# A minibinder against a bacterial DinB-like protein

The binder covers a surface of a bacterial DinB-like domain-containing protein where helices bearing aromatic and charged side chains meet several loops, one of them presenting a phenylalanine.

Target sequence: MNVLNNTINRMEQLIREVPERIRKINKSEFESKPQPEKWSKKEILGHLCDSAVNNLSRFIRAQFEPRPFAILRYAQDDWVRCNKYQEKETEDLLALWVTLNHHIAYVVSKIPEERLSVVCDLGDAAFRDGDVEKNLLWLIEDYVVHMEYHLKQIIGKL

Starting binder: MTLEELKEEAAEKIDEEVPGNPKLPNADVYLEAMDDLDDDDAREALEAFLDGEIDVEGLERYLSYMSGGLQ

Predicted starting complex, target first:
Amino acid sequence: MNVLNNTINRMEQLIREVPERIRKINKSEFESKPQPEKWSKKEILGHLCDSAVNNLSRFIRAQFEPRPFAILRYAQDDWVRCNKYQEKETEDLLALWVTLNHHIAYVVSKIPEERLSVVCDLGDAAFRDGDVEKNLLWLIEDYVVHMEYHLKQIIGKL
Amino acid sequence: MTLEELKEEAAEKIDEEVPGNPKLPNADVYLEAMDDLDDDDAREALEAFLDGEIDVEGLERYLSYMSGGLQ
């Protein structure tokens, strides 16, 4: 039994069901920035694409790079700014998000179980001192929890 | 409720859970993490926690995401 089955099933459920709920959001609401320095709902979806790109790289590299696997933060605001998600067609953004996560689900479903215990060094991205050792299993699970956190900001209760 | 009232309620709830879980830090760790967040983010995390939508571990995750964590 794959220990990631619940996580993979949840991710696949979200990419199947969420797009229709996003399509129902009024365009003005979807694109409105609450403050100039805060993301719109559309940019939050864009950030989830950036999260997908960066984490796909991590899930692959953790399987073969030296251990412990070093996690580096990425410049999230710069990524959203450079991608110009506000100017992207909503259907193209949804397709990108769905396609990236379909591939992530495929990749993580193929990870040999023994590689899920690879230790990740979170460095300065760790929430607190003293408990910075997480493994690849945790990282994949946290990726989906982070996705759910942001999806709630877009469509409310999941 | 004011943000300070939410923090006081959250600290009490966290302190009730800490004695049963040695991996959890004291409430002060979570409250200090909120010092760098804007009030709207702090309120969102606190309300989700106090409403029972997330547990202490979930609160830690939310605070990390709000501060530009790794994901």

At the start, the binder's fourth helix lies against target D142, V145, H146 and Y149. Its second and fourth helices both meet target F127, while its C-terminal tail reaches target N55, Y74 and W138. All structures and outcomes here come from computational prediction, and none is measured. Each step mutates the reference, meaning the best design so far.

1. What does G to K at position 69 do, where the tail glycine's backbone hydrogen-bonds to target Q76? Computed binding goes up, and this becomes the reference. The lysine rests against target A125 and hydrogen-bonds to the backbone of A126, probably fastening the tail to the loop that carries F127.

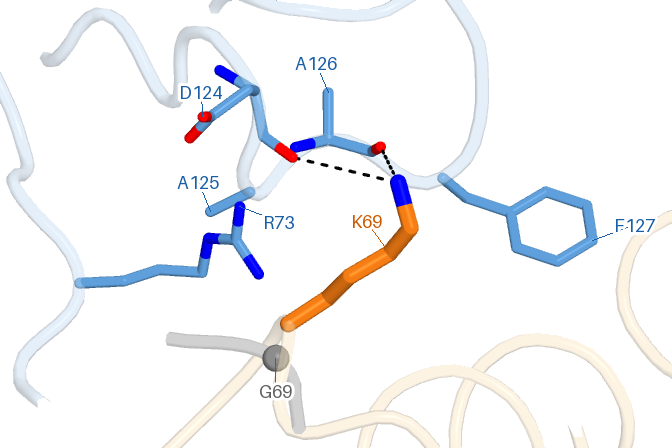
G to K at position 69, with the old residue gray, the new one orange, and target R73 and D124 through F127 blue. In every panel, a dashed line is a polar contact in that particular model; the discussion ignores those that don't recur across predictions.

2. In the fourth helix, S64 grazes target F127 and M66 lies against target Y149. What follows from S to N at position 64 with M to L at position 66? The design ranks lower. The asparagine bonds to the F127 backbone and the leucine still meets Y149, but binder K69 loses its bond to target A126, which may outweigh the new one.

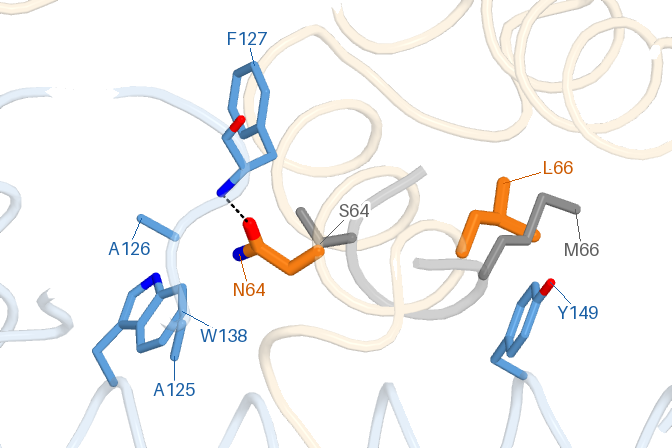
S to N at position 64 and M to L at position 66, with target F127, W138 and Y149.

3. How does D to E at position 41 fare with G to R at position 68? Here D41, in the third helix, has no lasting contact, and G68 in the tail skims target R73 and Q76. The result is a predicted loss. The glutamate hardly reaches target K38, while the arginine forms a salt bridge with target D77. Binder Q71 loses hydrogen bonds to target Y74 and Q76, suggesting a disturbed tail.

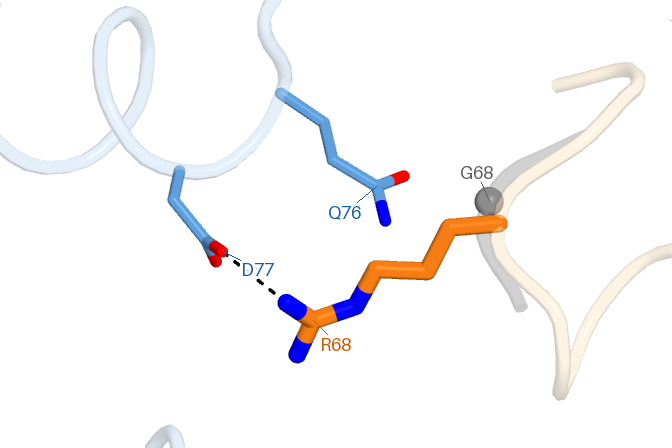
G to R at position 68, with target Q76 and D77.

4. Binder R61, in the fourth helix, leans on target W138 and pairs with D142, while binder D40 has no stable partner. What happens with D to G at position 40 and R to E at position 61? Predicted affinity is far lower, and no reliable binding arrangement emerges. Glutamate may repel D142, and glycine may loosen the third helix, but their effects cannot be separated.

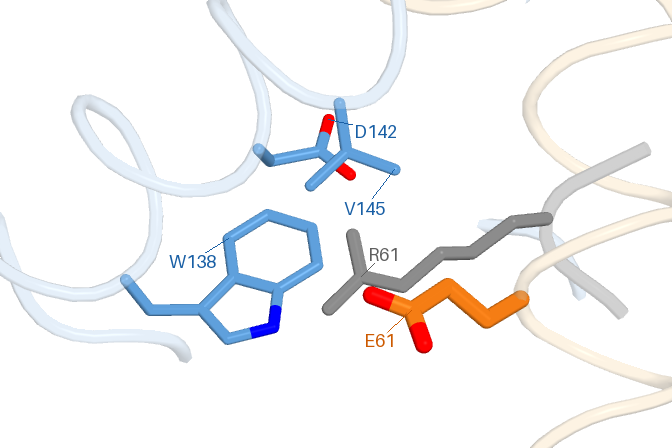
R to E at position 61, with target W138, D142 and V145.

5. What comes of K to V at position 69, where lysine touches target A125 and bonds to A126? The design is predicted to bind worse. Valine keeps the A125 contact without the hydrogen bond, so packing alone seems insufficient here.

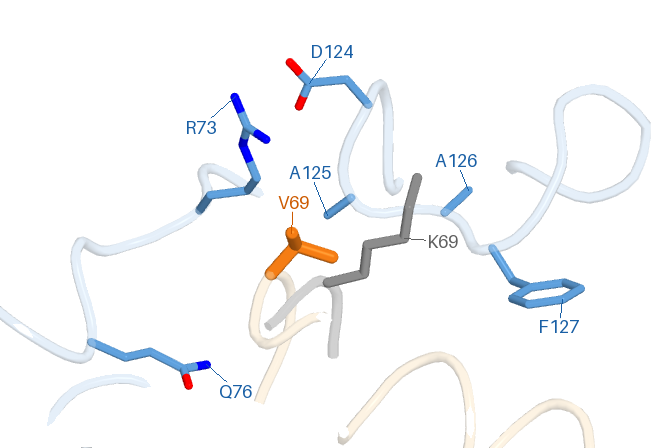
K to V at position 69, with target A125, A126 and F127.

6. Binder L24 sits in a loop without a consistent target contact. Does L to F at position 24 matter? Computed binding is essentially unchanged, and the reference stays. The ring only brushes target R128, apparently too lightly to help.

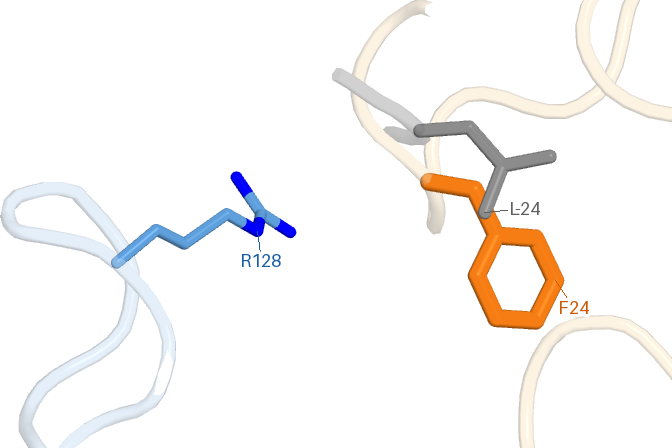
L to F at position 24, with target R128.

7. What about L to I at position 46 with M to A at position 66, given that L46 in the third helix has no regular target contact and M66 meets target Y149? This is a predicted gain, and both mutations carry forward. The isoleucine stays off the target and the alanine scarcely reaches Y149. Elsewhere, binder E53 gains a salt bridge to target K152, and binder K23 and P25 meet target V132 and F127, respectively. The binder may settle differently, though neither mutation can be credited alone.

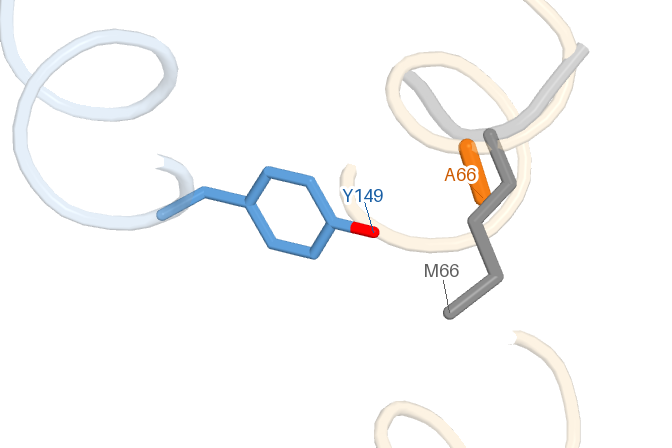
M to A at position 66, with target Y149.

8. Binder Y62 lies against target Y149 and bonds to K152, while the terminal Q71 hydrogen-bonds to target S51, N55, Y74 and Q76. How do Y to V at position 62 and Q to H at position 71 compare? Predicted affinity is lower. Histidine makes its own bonds, including to target H47 and H146, but those to S51 and Y74 disappear. Valine keeps Y149 but cannot bond to K152, so either change could be responsible.

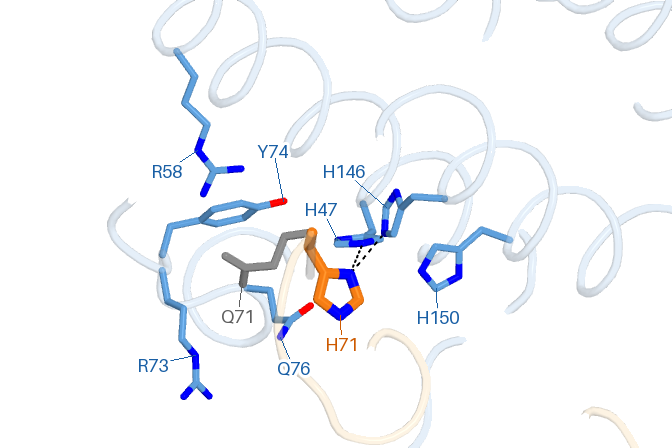
Q to H at position 71, with target H47, Y74, Q76 and H146.

9. What results from D to N at position 38 with K to I at position 69? The loop aspartate pairs with target K38, and the lysine holds target A125 and A126. Computed binding goes down sharply. Neutral asparagine gives up the salt bridge, and isoleucine touches A125 without bonding to A126. Both polar losses plausibly contribute.

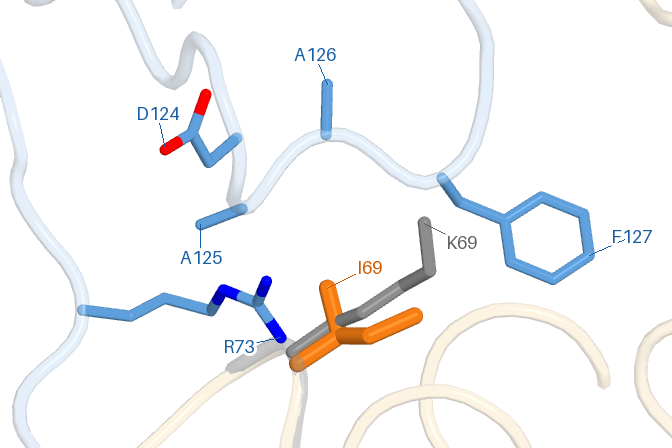
K to I at position 69, with target A125, A126 and F127.

10. In the second helix, Y30 rests against target F127. What does Y to Q at position 30 do? It brings a large predicted loss. Glutamine hardly meets F127, and this lone mutation suggests that the phenylalanine needs a broad aromatic partner.

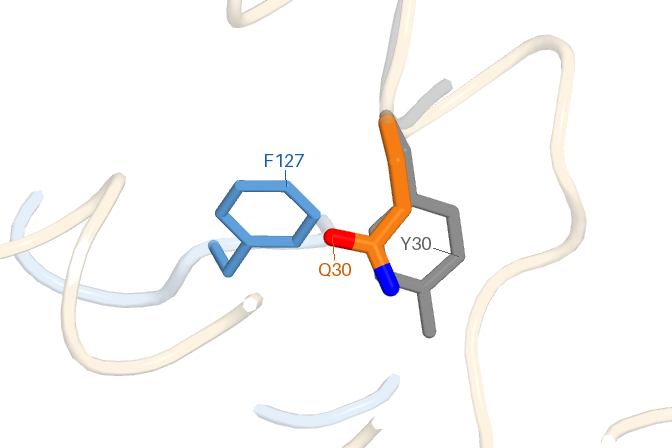
Y to Q at position 30, with target F127.

11. Binder L24 now grazes target R128, and binder K69 still holds target A125 and A126. Where do L to Y at position 24 and K to G at position 69 lead? The pair ranks lower. Tyrosine finds no lasting partner, glycine's backbone bonds to target R73 instead, and binder K23 and P25 let go of R128. A looser hold on that target loop is the likely cost.

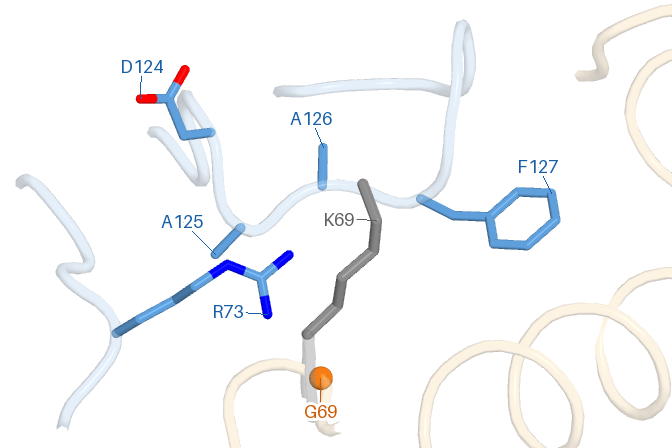
K to G at position 69, with target R73, A125 and A126.

12. How do Y to Q at position 62 and L to F at position 70 fare, where the tyrosine engages target Y149 and K152 and the tail leucine meets target W138? Computed binding goes down. Phenylalanine touches more of the target, including L122 and L139, but glutamine keeps only Y149, and binder K69 loses its bond to target A126. The extra packing seems not to repay the lost bonds.

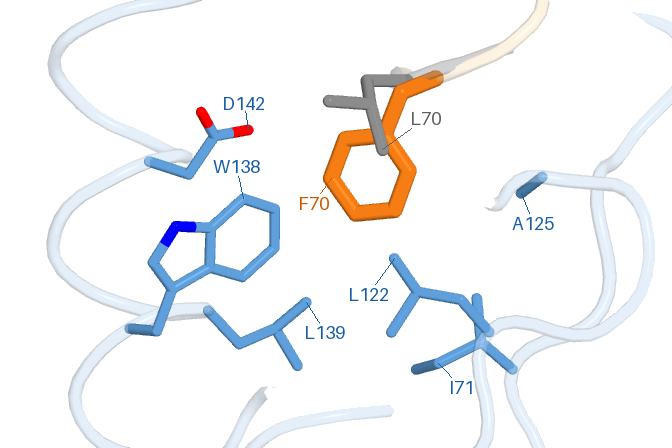
L to F at position 70, with target L122, W138 and L139.

13. Binder E53, in a loop, pairs with target K152, and binder K69 bonds to target A126. What follows E to I at position 53 with K to P at position 69? The design is predicted to bind far worse. Isoleucine loses the salt bridge, proline only skims target R73 and Q76, and the binder shifts on the target. Proline's rigid backbone may redirect the tail, though its share is uncertain.

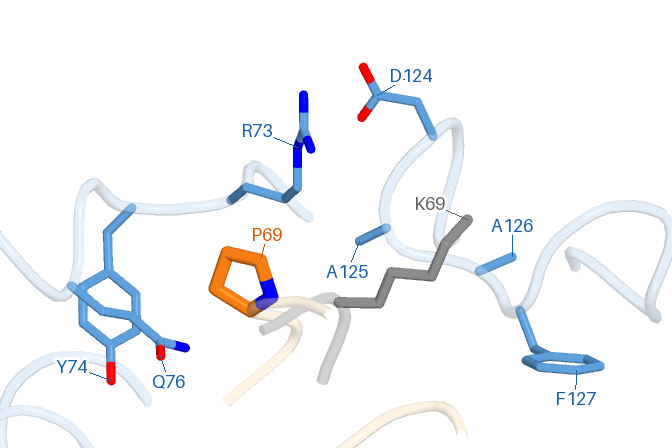
K to P at position 69, with target R73, Q76 and A126.

14. What if E to I at position 53 comes with L to A at position 70, replacing partners of target K152 and W138? Predicted affinity is much lower. The salt bridge goes, and alanine makes only glancing contacts with target A125, D142 and H146. It is probably too short to reach W138, but either mutation could drive the loss.

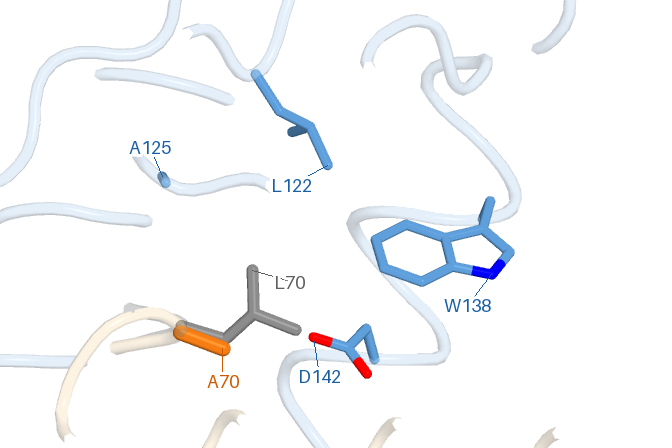
L to A at position 70, with target A125, W138 and D142.

15. Neither binder P19, in a loop, nor A45, in the third helix, keeps contact with the target. What do P to A at position 19 and A to V at position 45 do? The design ranks higher and becomes the reference. Alanine stays off the target, valine brushes target Y149, and binder R61 gains contact with target V145. These small changes do not clearly explain the result.

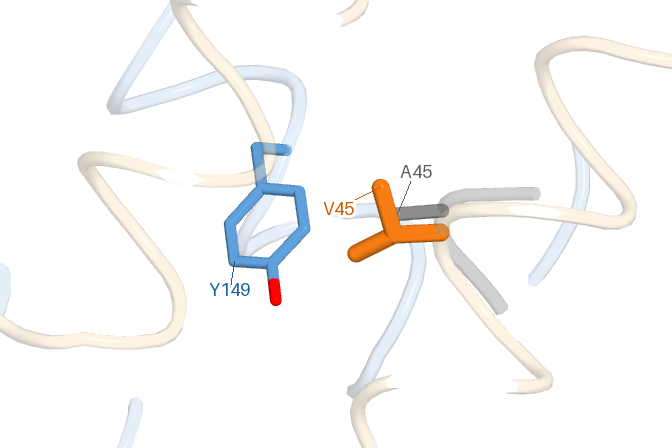
A to V at position 45, with target Y149.

16. Binder Y65 lies along the target helix and hydrogen-bonds to its D142 and H146, while binder Q71 bonds to target S51, N55, Y74 and Q76. What comes of Y to L at position 65 with Q to V at position 71? The predicted loss is large. Leucine still meets target H146 and Y149, and valine's backbone bonds to target N55 and R58. Neither side chain can hydrogen-bond, which probably matters at these polar sites.

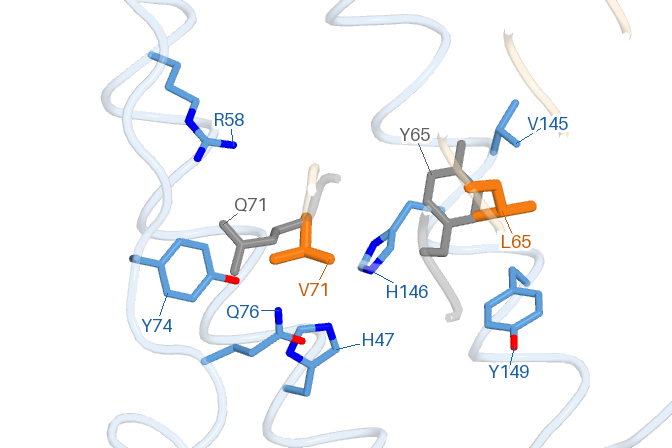
Q to V at position 71 and Y to L at position 65, with target Y74, Q76, H146 and Y149.

17. How does K to W at position 69 fare in place of the lysine that holds target A125 and A126? It ranks far lower. Tryptophan lies against target A126 and F127 but lacks the backbone hydrogen bond, and bulk appears to be no substitute.

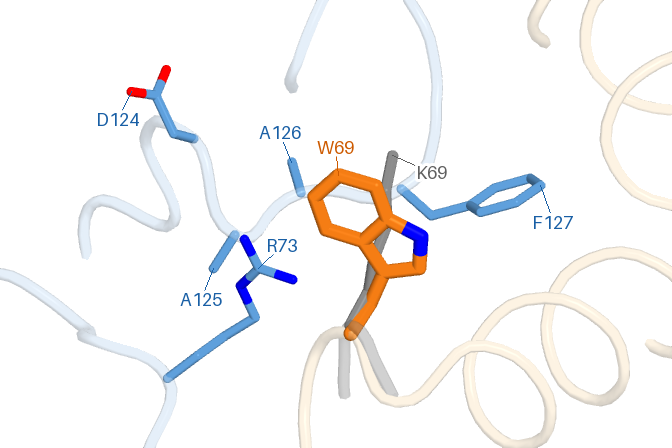
K to W at position 69, with target A125, A126 and F127.

The best design comes from step 15 and ranks far higher than the start. It carries P to A at position 19, A to V at position 45, L to I at position 46, M to A at position 66 and G to K at position 69.

Final binder: MTLEELKEEAAEKIDEEVAGNPKLPNADVYLEAMDDLDDDDAREVIEAFLDGEIDVEGLERYLSYASGKLQ

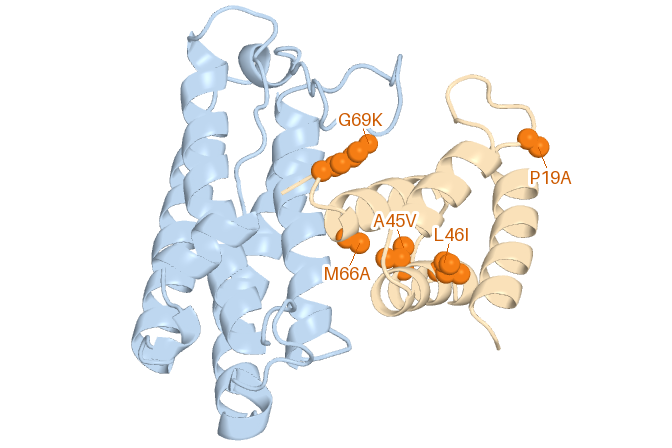
The final complex, with the target pale blue, the binder pale orange and side chains that differ from the start as orange spheres.

Against this target, the predictions most clearly favor an aromatic side chain at binder position 30 against target F127, and lysine at position 69, bonding to the backbone of target A126. Paired mutations give less certain support to a positive charge at 61 near target D142, hydrogen-bonding tyrosines at 62 and 65, leucine at 70 against target W138, glutamine at 71, and acidic residues at 38 and 53 facing target K38 and K152. Position 66 can be small. The predictions disfavor hydrophobic replacements at 69, loss of the ring at 30 and, more tentatively, reversing the charge at 61 or trading polar bonds for extra packing.